User: I have a nanobody designed against olivetolic acid cyclase from Cannabis sativa. How does it sit on its target?

Target: MAVKHLIILKFKDEITEAQKEEFFKTYVNLVNIIPAMKDVYWGKDVTQKNKEEGYTHIVEVTFESVETIQDYIIHPAHVGFGDVYRSFWEKLLIFDYTPRK

Starting design: QVQLVEYGGGSVQAGGYLRLSCVASGSVSSILYNGWYRQAPGKERELVASISSSGSTYYADSVKGRFTISRDNAKNTVYLQMNSLKPEDTAVYYCAANVAGSTDGLYWGQGTQVTVSS

Folding the sequences together gives this model.
Amino acid sequence: MAVKHLIILKFKDEITEAQKEEFFKTYVNLVNIIPAMKDVYWGKDVTQKNKEEGYTHIVEVTFESVETIQDYIIHPAHVGFGDVYRSFWEKLLIFDYTPRK
Amino acid sequence: QVQLVEYGGGSVQAGGYLRLSCVASGSVSSILYNGWYRQAPGKERELVASISSSGSTYYADSVKGRFTISRDNAKNTVYLQMNSLKPEDTAVYYCAANVAGSTDGLYWGQGTQVTVSS
Repeated sequence: MAVKHLIILKFKDEITEAQKEEFFKTYVNLVNIIPAMKDVYWGKDVTQKNKEEGYTHIVEVTFESVETIQDYIIHPAHVGFGDVYRSFWEKLLIFDYTPRK
Repeated sequence: QVQLVEYGGGSVQAGGYLRLSCVASGSVSSILYNGWYRQAPGKERELVASISSSGSTYYADSVKGRFTISRDNAKNTVYLQMNSLKPEDTAVYYCAANVAGSTDGLYWGQGTQVTVSS
């Protein structure tokens, strides 16, 4: 059963648009390196219904199971991404779910 | 841009050792991850060992306890120490790097042959 891994984030105020672009290019490229990652999408909040909360961007990754999320978490390419880019965000919300109708 | 060049391949008897080197040049400060991969004839390329920019390491089960990855940041060089070599370690070994801003997967070296005889 597929699992969607959602990352909703707010960047620190000093992070430039060029830095955000690098952030997302580098993150999306992990799909080419980490076998557990199946798809990656990202985008900006277009309706801004909760703009006072400050979150602006979302990433969505598809995994085949919760177990494969653990494979991704410990993968050195993911760890290396975090080593460089965790200083870019002010806060994150992470939500993992199995889609239902 | 990053260029990677492997050194240290060769032929050894089973039970022997080799040390591979991977020298990086170009935008080396943008490297987030280094890996050693190998490809034996008729097999898919596989991750053997890797190291993150913070020094976190990974080893495939087939090489744990025998291979050690390390990095010398002053020389922009990643090493693979291969001890207790077995004939099944025979492969072309490739150095790889993940570079910030890249969209096309890993950067690769040209590979170096390792041959282990019985």

Advisor: All structures and binding effects here are predictions, and none is measured. Numbering runs sequentially along each chain, without an antibody scheme.

The nanobody lies across two mainly helical patches. On one, CDR3 residues Gly101 to Gly105 make backbone hydrogen bonds to the target's Thr26, Asn29 and Asn32, while binder Asn98 and Leu106 rest against target Ile33. On the other, CDR2 meets the target's Pro76 and Asp83. CDR1 contributes Leu32, against target Val84, and Tyr33, which reaches both patches.

User: The binder's Ser56 in CDR2 only grazes target Val79. What does S56M do?

Advisor: The calculation strongly disfavors it, so the starting design remains the baseline. No reliable binding pose emerges. The longer methionine may not fit at this edge, though there are no contacts to confirm that.

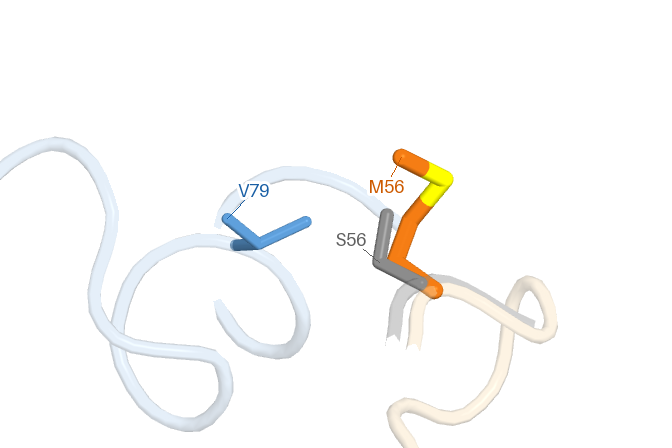
S56M laid onto the baseline pose near target Val79, with the old side chain gray, the new one orange and target residues blue. In every panel, a dashed line is a polar contact in that particular model; a bond that most other predictions lack is treated as absent in the text.

User: What about L32T with S53N? Binder Leu32 lies against target Val84, and binder Ser53 hydrogen-bonds to target Asp83.

Advisor: This pair is expected to hurt and is dropped. Thr32 still meets Val84, but Asn53 merely brushes the target's Gly80, Asp83 and Val84. Binder Ser56 gains contact with target Val79, and binder Asn98 a hydrogen bond to target Asn29. Losing the Asp83 bond or some of leucine's nonpolar surface could outweigh those gains.

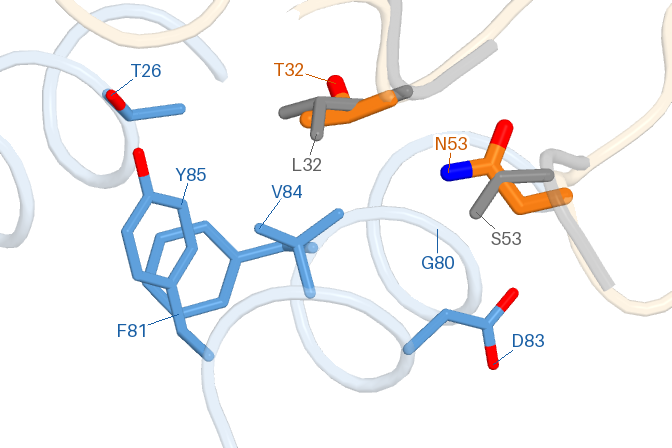
L32T and S53N with target Thr26, Gly80, Phe81, Asp83, Val84 and Tyr85.

User: In CDR3, Asp104 makes a backbone hydrogen bond to target Asn29. How does D104N fare?

Advisor: The prediction is essentially unchanged, and the baseline stays. Asn104 keeps that bond, although binder Ser53 loses its bond to target Asp83. Asparagine has nearly the shape of aspartate, so the negative charge appears dispensable here.

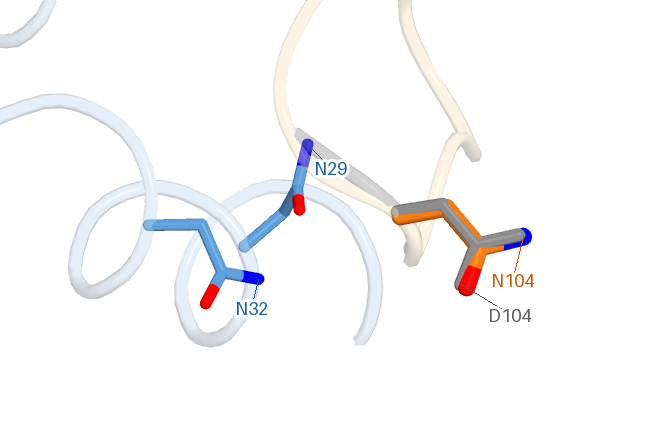
D104N beside target Asn29 and Asn32.

User: And S50I with S54N, both in CDR2?

Advisor: Ser50 sits against target Pro76, and Ser54 has backbone and side-chain hydrogen bonds to target Asp83. The candidate is heavily disfavored by the calculation and set aside. Ile50 still meets Pro76, and Asn54 touches and bonds to Asp83, but the backbone bond disappears, as does binder Tyr33's contact with target His75. Either larger side chain might shift the loop.

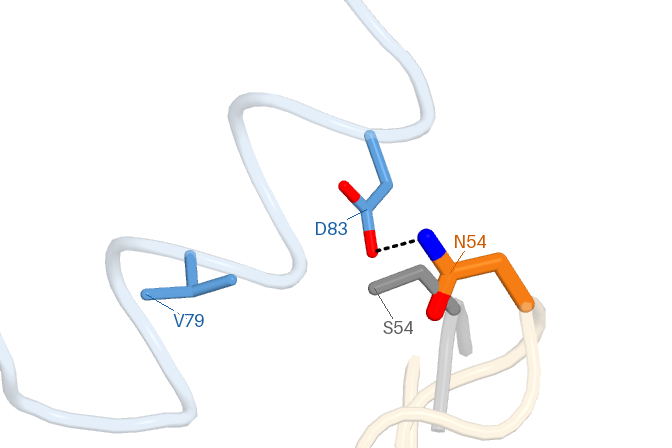
S54N with target Val79 and Asp83.

User: Tyr33 in CDR1 contacts the target's Ile33, His75, Pro76 and Ala77. What happens with Y33N?

Advisor: It is expected to help, and this candidate becomes the baseline. Asn33 only skims Pro76 and Ala77, but binder Leu32 now reaches target Tyr85, and framework Leu47 meets Pro76. Target Asp83 loses its bond from binder Ser53 and its backbone bond with binder Ser54. Removing the ring may let the nanobody settle differently, which suggests that a residue with many contacts is not necessarily the best fit.

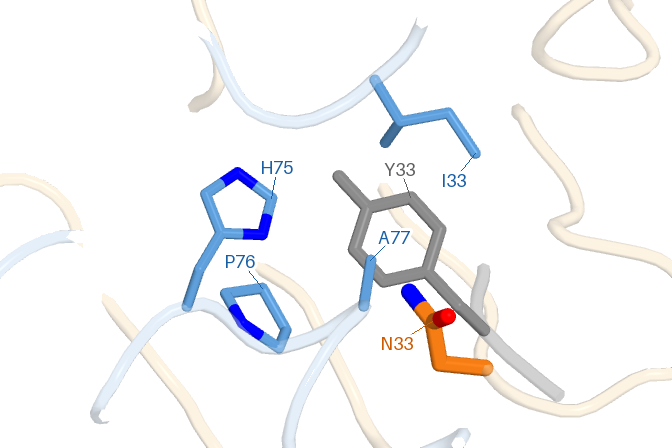
Y33N with target Ile33, His75, Pro76 and Ala77.

User: From there, what about N33W with Y58R? Binder Asn33 skims target Pro76 and Ala77, and Tyr58 in CDR2 rests on Pro76.

Advisor: Together they are expected to hurt badly, so neither is kept. The complex has no dependable pose. Tryptophan may crowd position 33, and arginine removes an aromatic ring of the kind that packs well against proline. Either could be responsible.

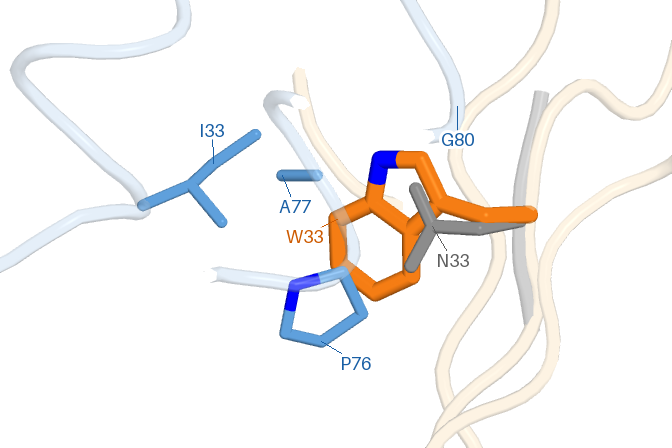
N33W laid onto the baseline pose, with target Ile33, Pro76, Ala77 and Gly80.

User: How about L32Y with T103S?

Advisor: Binder Leu32 contacts target Val84 and Tyr85, while Thr103 in CDR3 lies against target Lys25 and makes a backbone hydrogen bond to target Asn32. The calculation strongly disfavors the pair, and the baseline holds. No convincing pose forms. Tyrosine could be too large for the spot by Val84, or serine could lack a methyl group useful against Lys25.

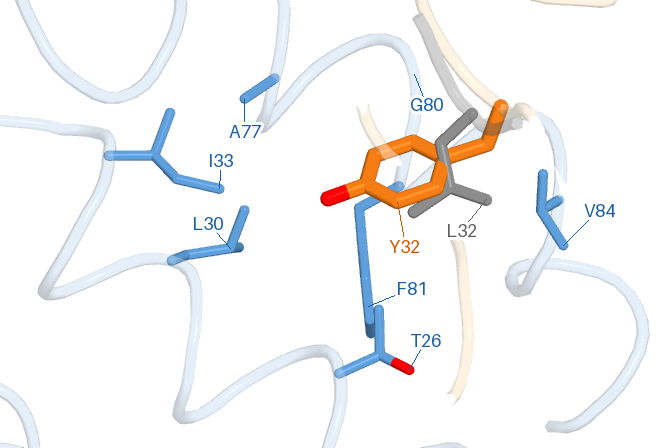
L32Y with target Thr26, Leu30, Ile33, Ala77, Gly80, Phe81 and Val84.

User: Asn98 in CDR3 touches target Ile33. What does N98F do?

Advisor: It is expected to hurt severely and is discarded. Phe98 reaches the target's Thr26, Leu30, Ile33 and Ala77. Binder Asn33 also presses closer to target Pro76 and Ala77, and binder Gly101 gains a backbone bond to target Lys25. However, binder Thr103 and Asp104 lose their backbone bonds, and Leu47 leaves Pro76. The ring seems to gain its packing by displacing CDR3.

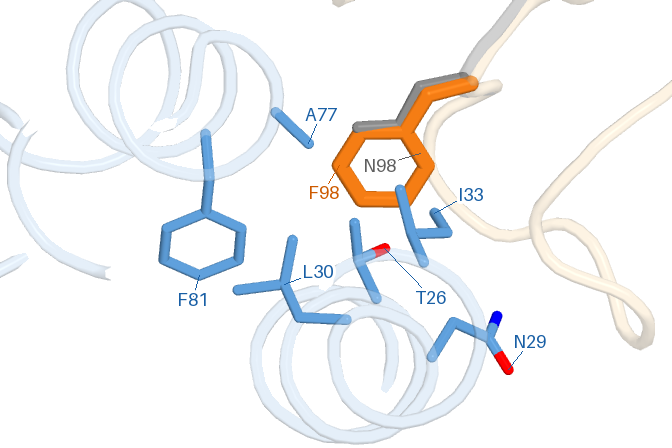
N98F with target Thr26, Asn29, Leu30, Ile33, Ala77 and Phe81.

User: In the baseline, Ser52 in CDR2 hydrogen-bonds to target Asp83. What about S52K?

Advisor: The calculation disfavors it by a wide margin, so serine stays. Lys52 forms a salt bridge with Asp83 and lies along target Val79 and Gly80. Binder Asn33 gains a bond to the backbone of target Pro76, while binder Ser54 stops packing against Asp83. The contacts do not readily explain so large a loss, though confining a flexible, charged side chain may cost more than the salt bridge returns.

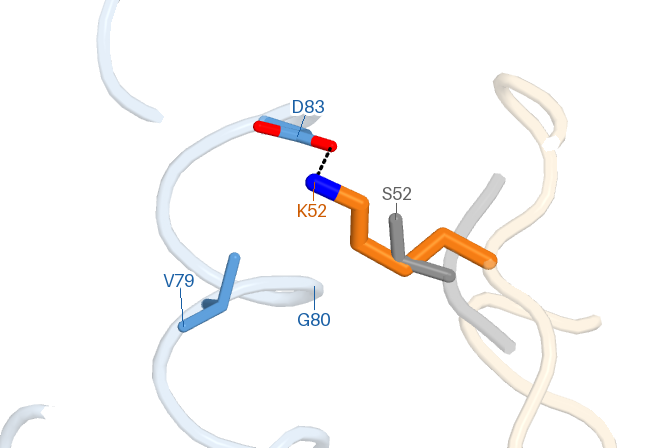
S52K with target Val79, Gly80 and Asp83.

User: And S50R with S54N? Binder Ser50 meets target Pro76, and binder Ser54 touches and hydrogen-bonds to target Asp83.

Advisor: These substitutions are expected to hurt greatly and are not carried forward. Arg50 and Asn54 keep the same contacts, which leaves the result unexplained. Both candidates containing S54N also enlarge position 50, so the two effects cannot be separated.

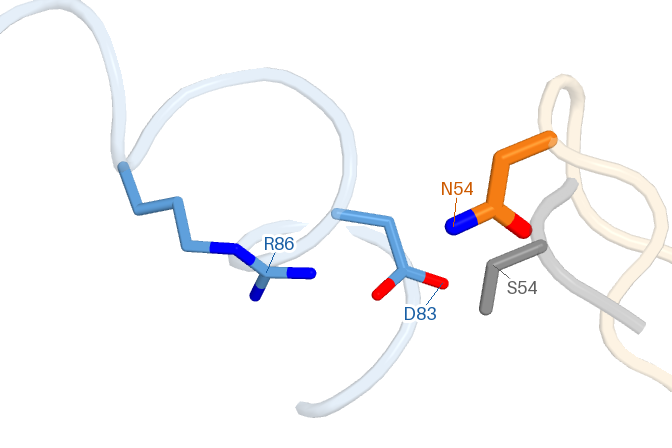
S54N with target Asp83 and Arg86.

User: What does D104F do, given binder Asp104's backbone bond to target Asn29?

Advisor: It is sharply disfavored by the calculation, leaving the baseline in place. No trustworthy pose is found. Since asparagine is tolerated here, the ring's bulk or nonpolar character is a likelier cause than the lost charge.

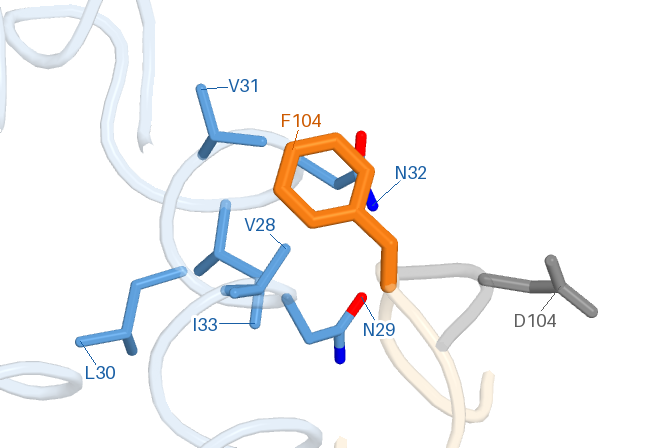
D104F laid onto the baseline pose, with target Val28, Asn29, Leu30, Val31, Asn32 and Ile33.

User: Binder Thr103 lies against target Lys25 and bonds through the backbone to target Asn32. How does T103R fare?

Advisor: Arginine is expected to hurt considerably, so threonine remains. The nanobody has no well-defined placement. A long, positively charged side chain may sit poorly beside Lys25, where compact, neutral threonine fits.

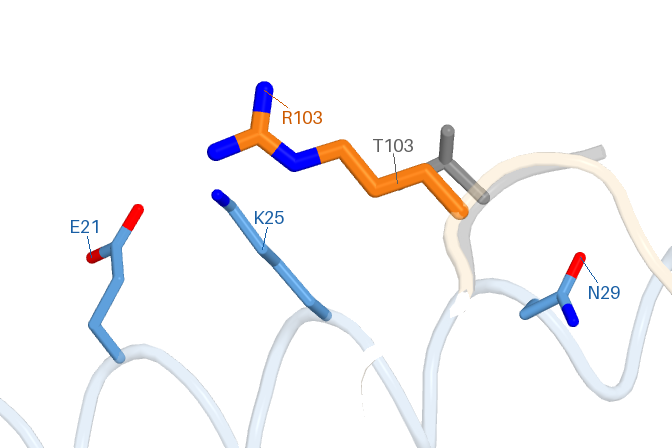
T103R laid onto the baseline pose, with target Glu21, Lys25 and Asn29.

User: What about G101E? Gly101 in CDR3 has a backbone hydrogen bond to target Thr26.

Advisor: The calculation strongly disfavors this substitution, and it is dropped. The binding pose becomes uncertain. Glutamate would put a negative charge near target Glu22, so repulsion is a plausible cause.

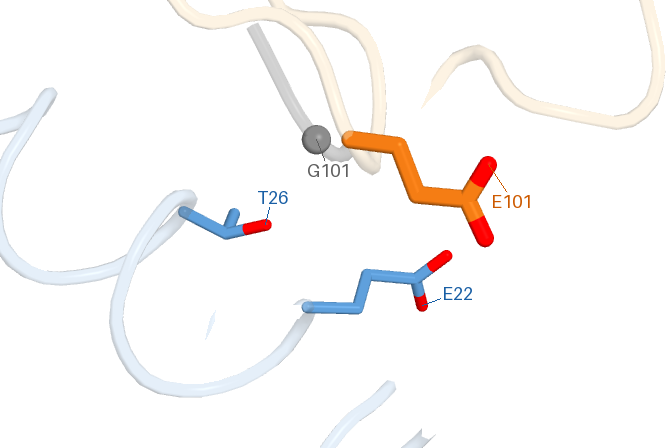
G101E laid onto the baseline pose, with target Glu22 and Thr26.

User: And G101F with D104T? The binder's Gly101 and Asp104 make backbone bonds to target Thr26 and Asn29, respectively.

Advisor: The pair is expected to hurt, though less than G101E, and the baseline stands. Both bonds survive, and Phe101 lies against the target's Glu21, Glu22 and Lys25. A large side chain can therefore fit at 101. The ring may suit those charged neighbors poorly, but Thr104 could equally account for the loss.

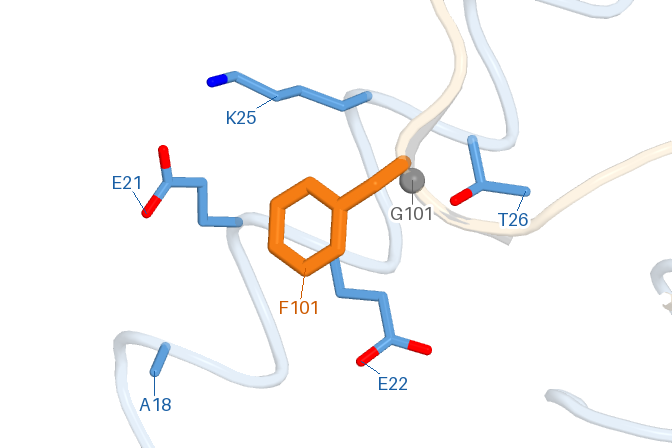
G101F with target Ala18, Glu21, Glu22, Lys25 and Thr26.

User: In CDR1, Leu32 contacts target Val84 and Tyr85, and Asn33 skims target Pro76 and Ala77. What about L32T with N33L?

Advisor: This candidate is heavily disfavored by the calculation and is not kept. It yields no reliable pose. Thr32 offers Val84 less nonpolar surface, and Leu33 replaces a polar amide with hydrocarbon. Either might matter, since neither appears alone.

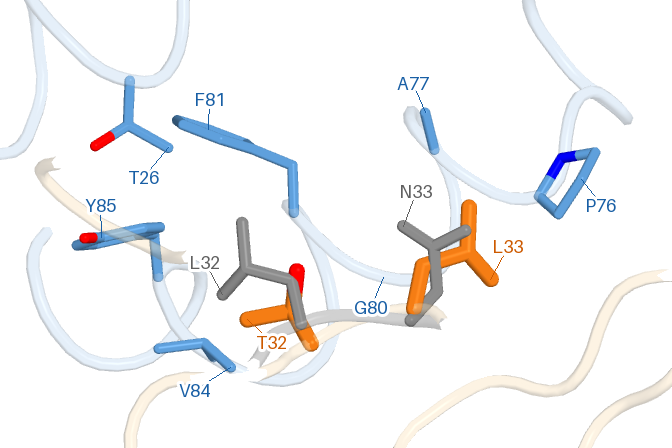
L32T and N33L laid onto the baseline pose, with target Thr26, Pro76, Ala77, Gly80, Phe81, Val84 and Tyr85.

User: How about L32I with N34T? Binder Leu32 contacts target Val84 and Tyr85, while its CDR1 neighbor Asn34 has no consistent target contact.

Advisor: The calculation favors the pair, making it the new baseline. Ile32 keeps Val84 and trades Tyr85 for target Gly80, while Thr34 likewise has no lasting contact. Isoleucine may fit better over the space left by glycine, or threonine may support the loop from within. The credit belongs to the pair.

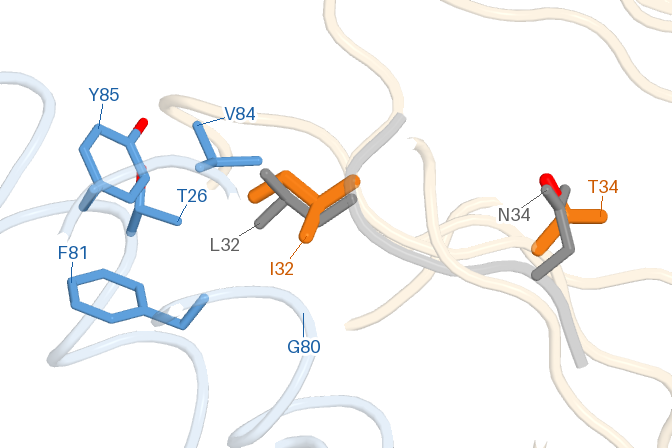
L32I and N34T with target Thr26, Gly80, Phe81, Val84 and Tyr85.

User: Which design comes out best overall?

Advisor: That candidate, which carries L32I, Y33N and N34T, all in CDR1. It is strongly favored over the starting design by the calculation, and its interface is predicted with confidence.

Final design: QVQLVEYGGGSVQAGGYLRLSCVASGSVSSIINTGWYRQAPGKERELVASISSSGSTYYADSVKGRFTISRDNAKNTVYLQMNSLKPEDTAVYYCAANVAGSTDGLYWGQGTQVTVSS

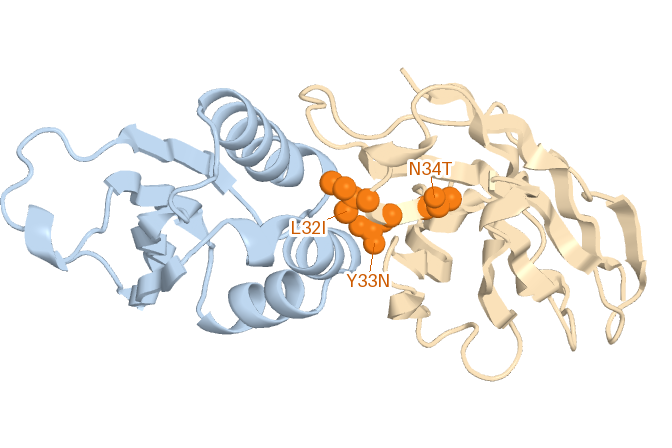
The final complex, with the target pale blue, the binder pale orange and side chains that differ from the start as orange spheres.

User: So what does this target want from a binder?

Advisor: The predictions favor a CDR3 that keeps its backbone hydrogen bonds, from positions 101 to 105, with the target's Thr26, Asn29 and Asn32. That goes with glycine at 101, threonine at 103 against target Lys25, and aspartate or asparagine at 104. Binder Ala100 rests on target Glu22, and binder Asn98 and Leu106 on target Ile33.

On the other patch, they favor covering target Pro76 with the binder's Leu47, Ser50 and Tyr58, and meeting target Asp83 with the small hydroxyl side chains of Ser52 and Ser54. In CDR1, the preferred combination is nonpolar Ile32 against target Gly80 and Val84, small polar Asn33, and Thr34.

The binder substitutions to avoid, by these predictions, are phenylalanine at 98 or 104, methionine at 56, lysine at 52, glutamate at 101 and arginine at 103. Enlarging 50 and 54 together is also disfavored. Extra contacts, even a salt bridge, do not by themselves improve predicted binding.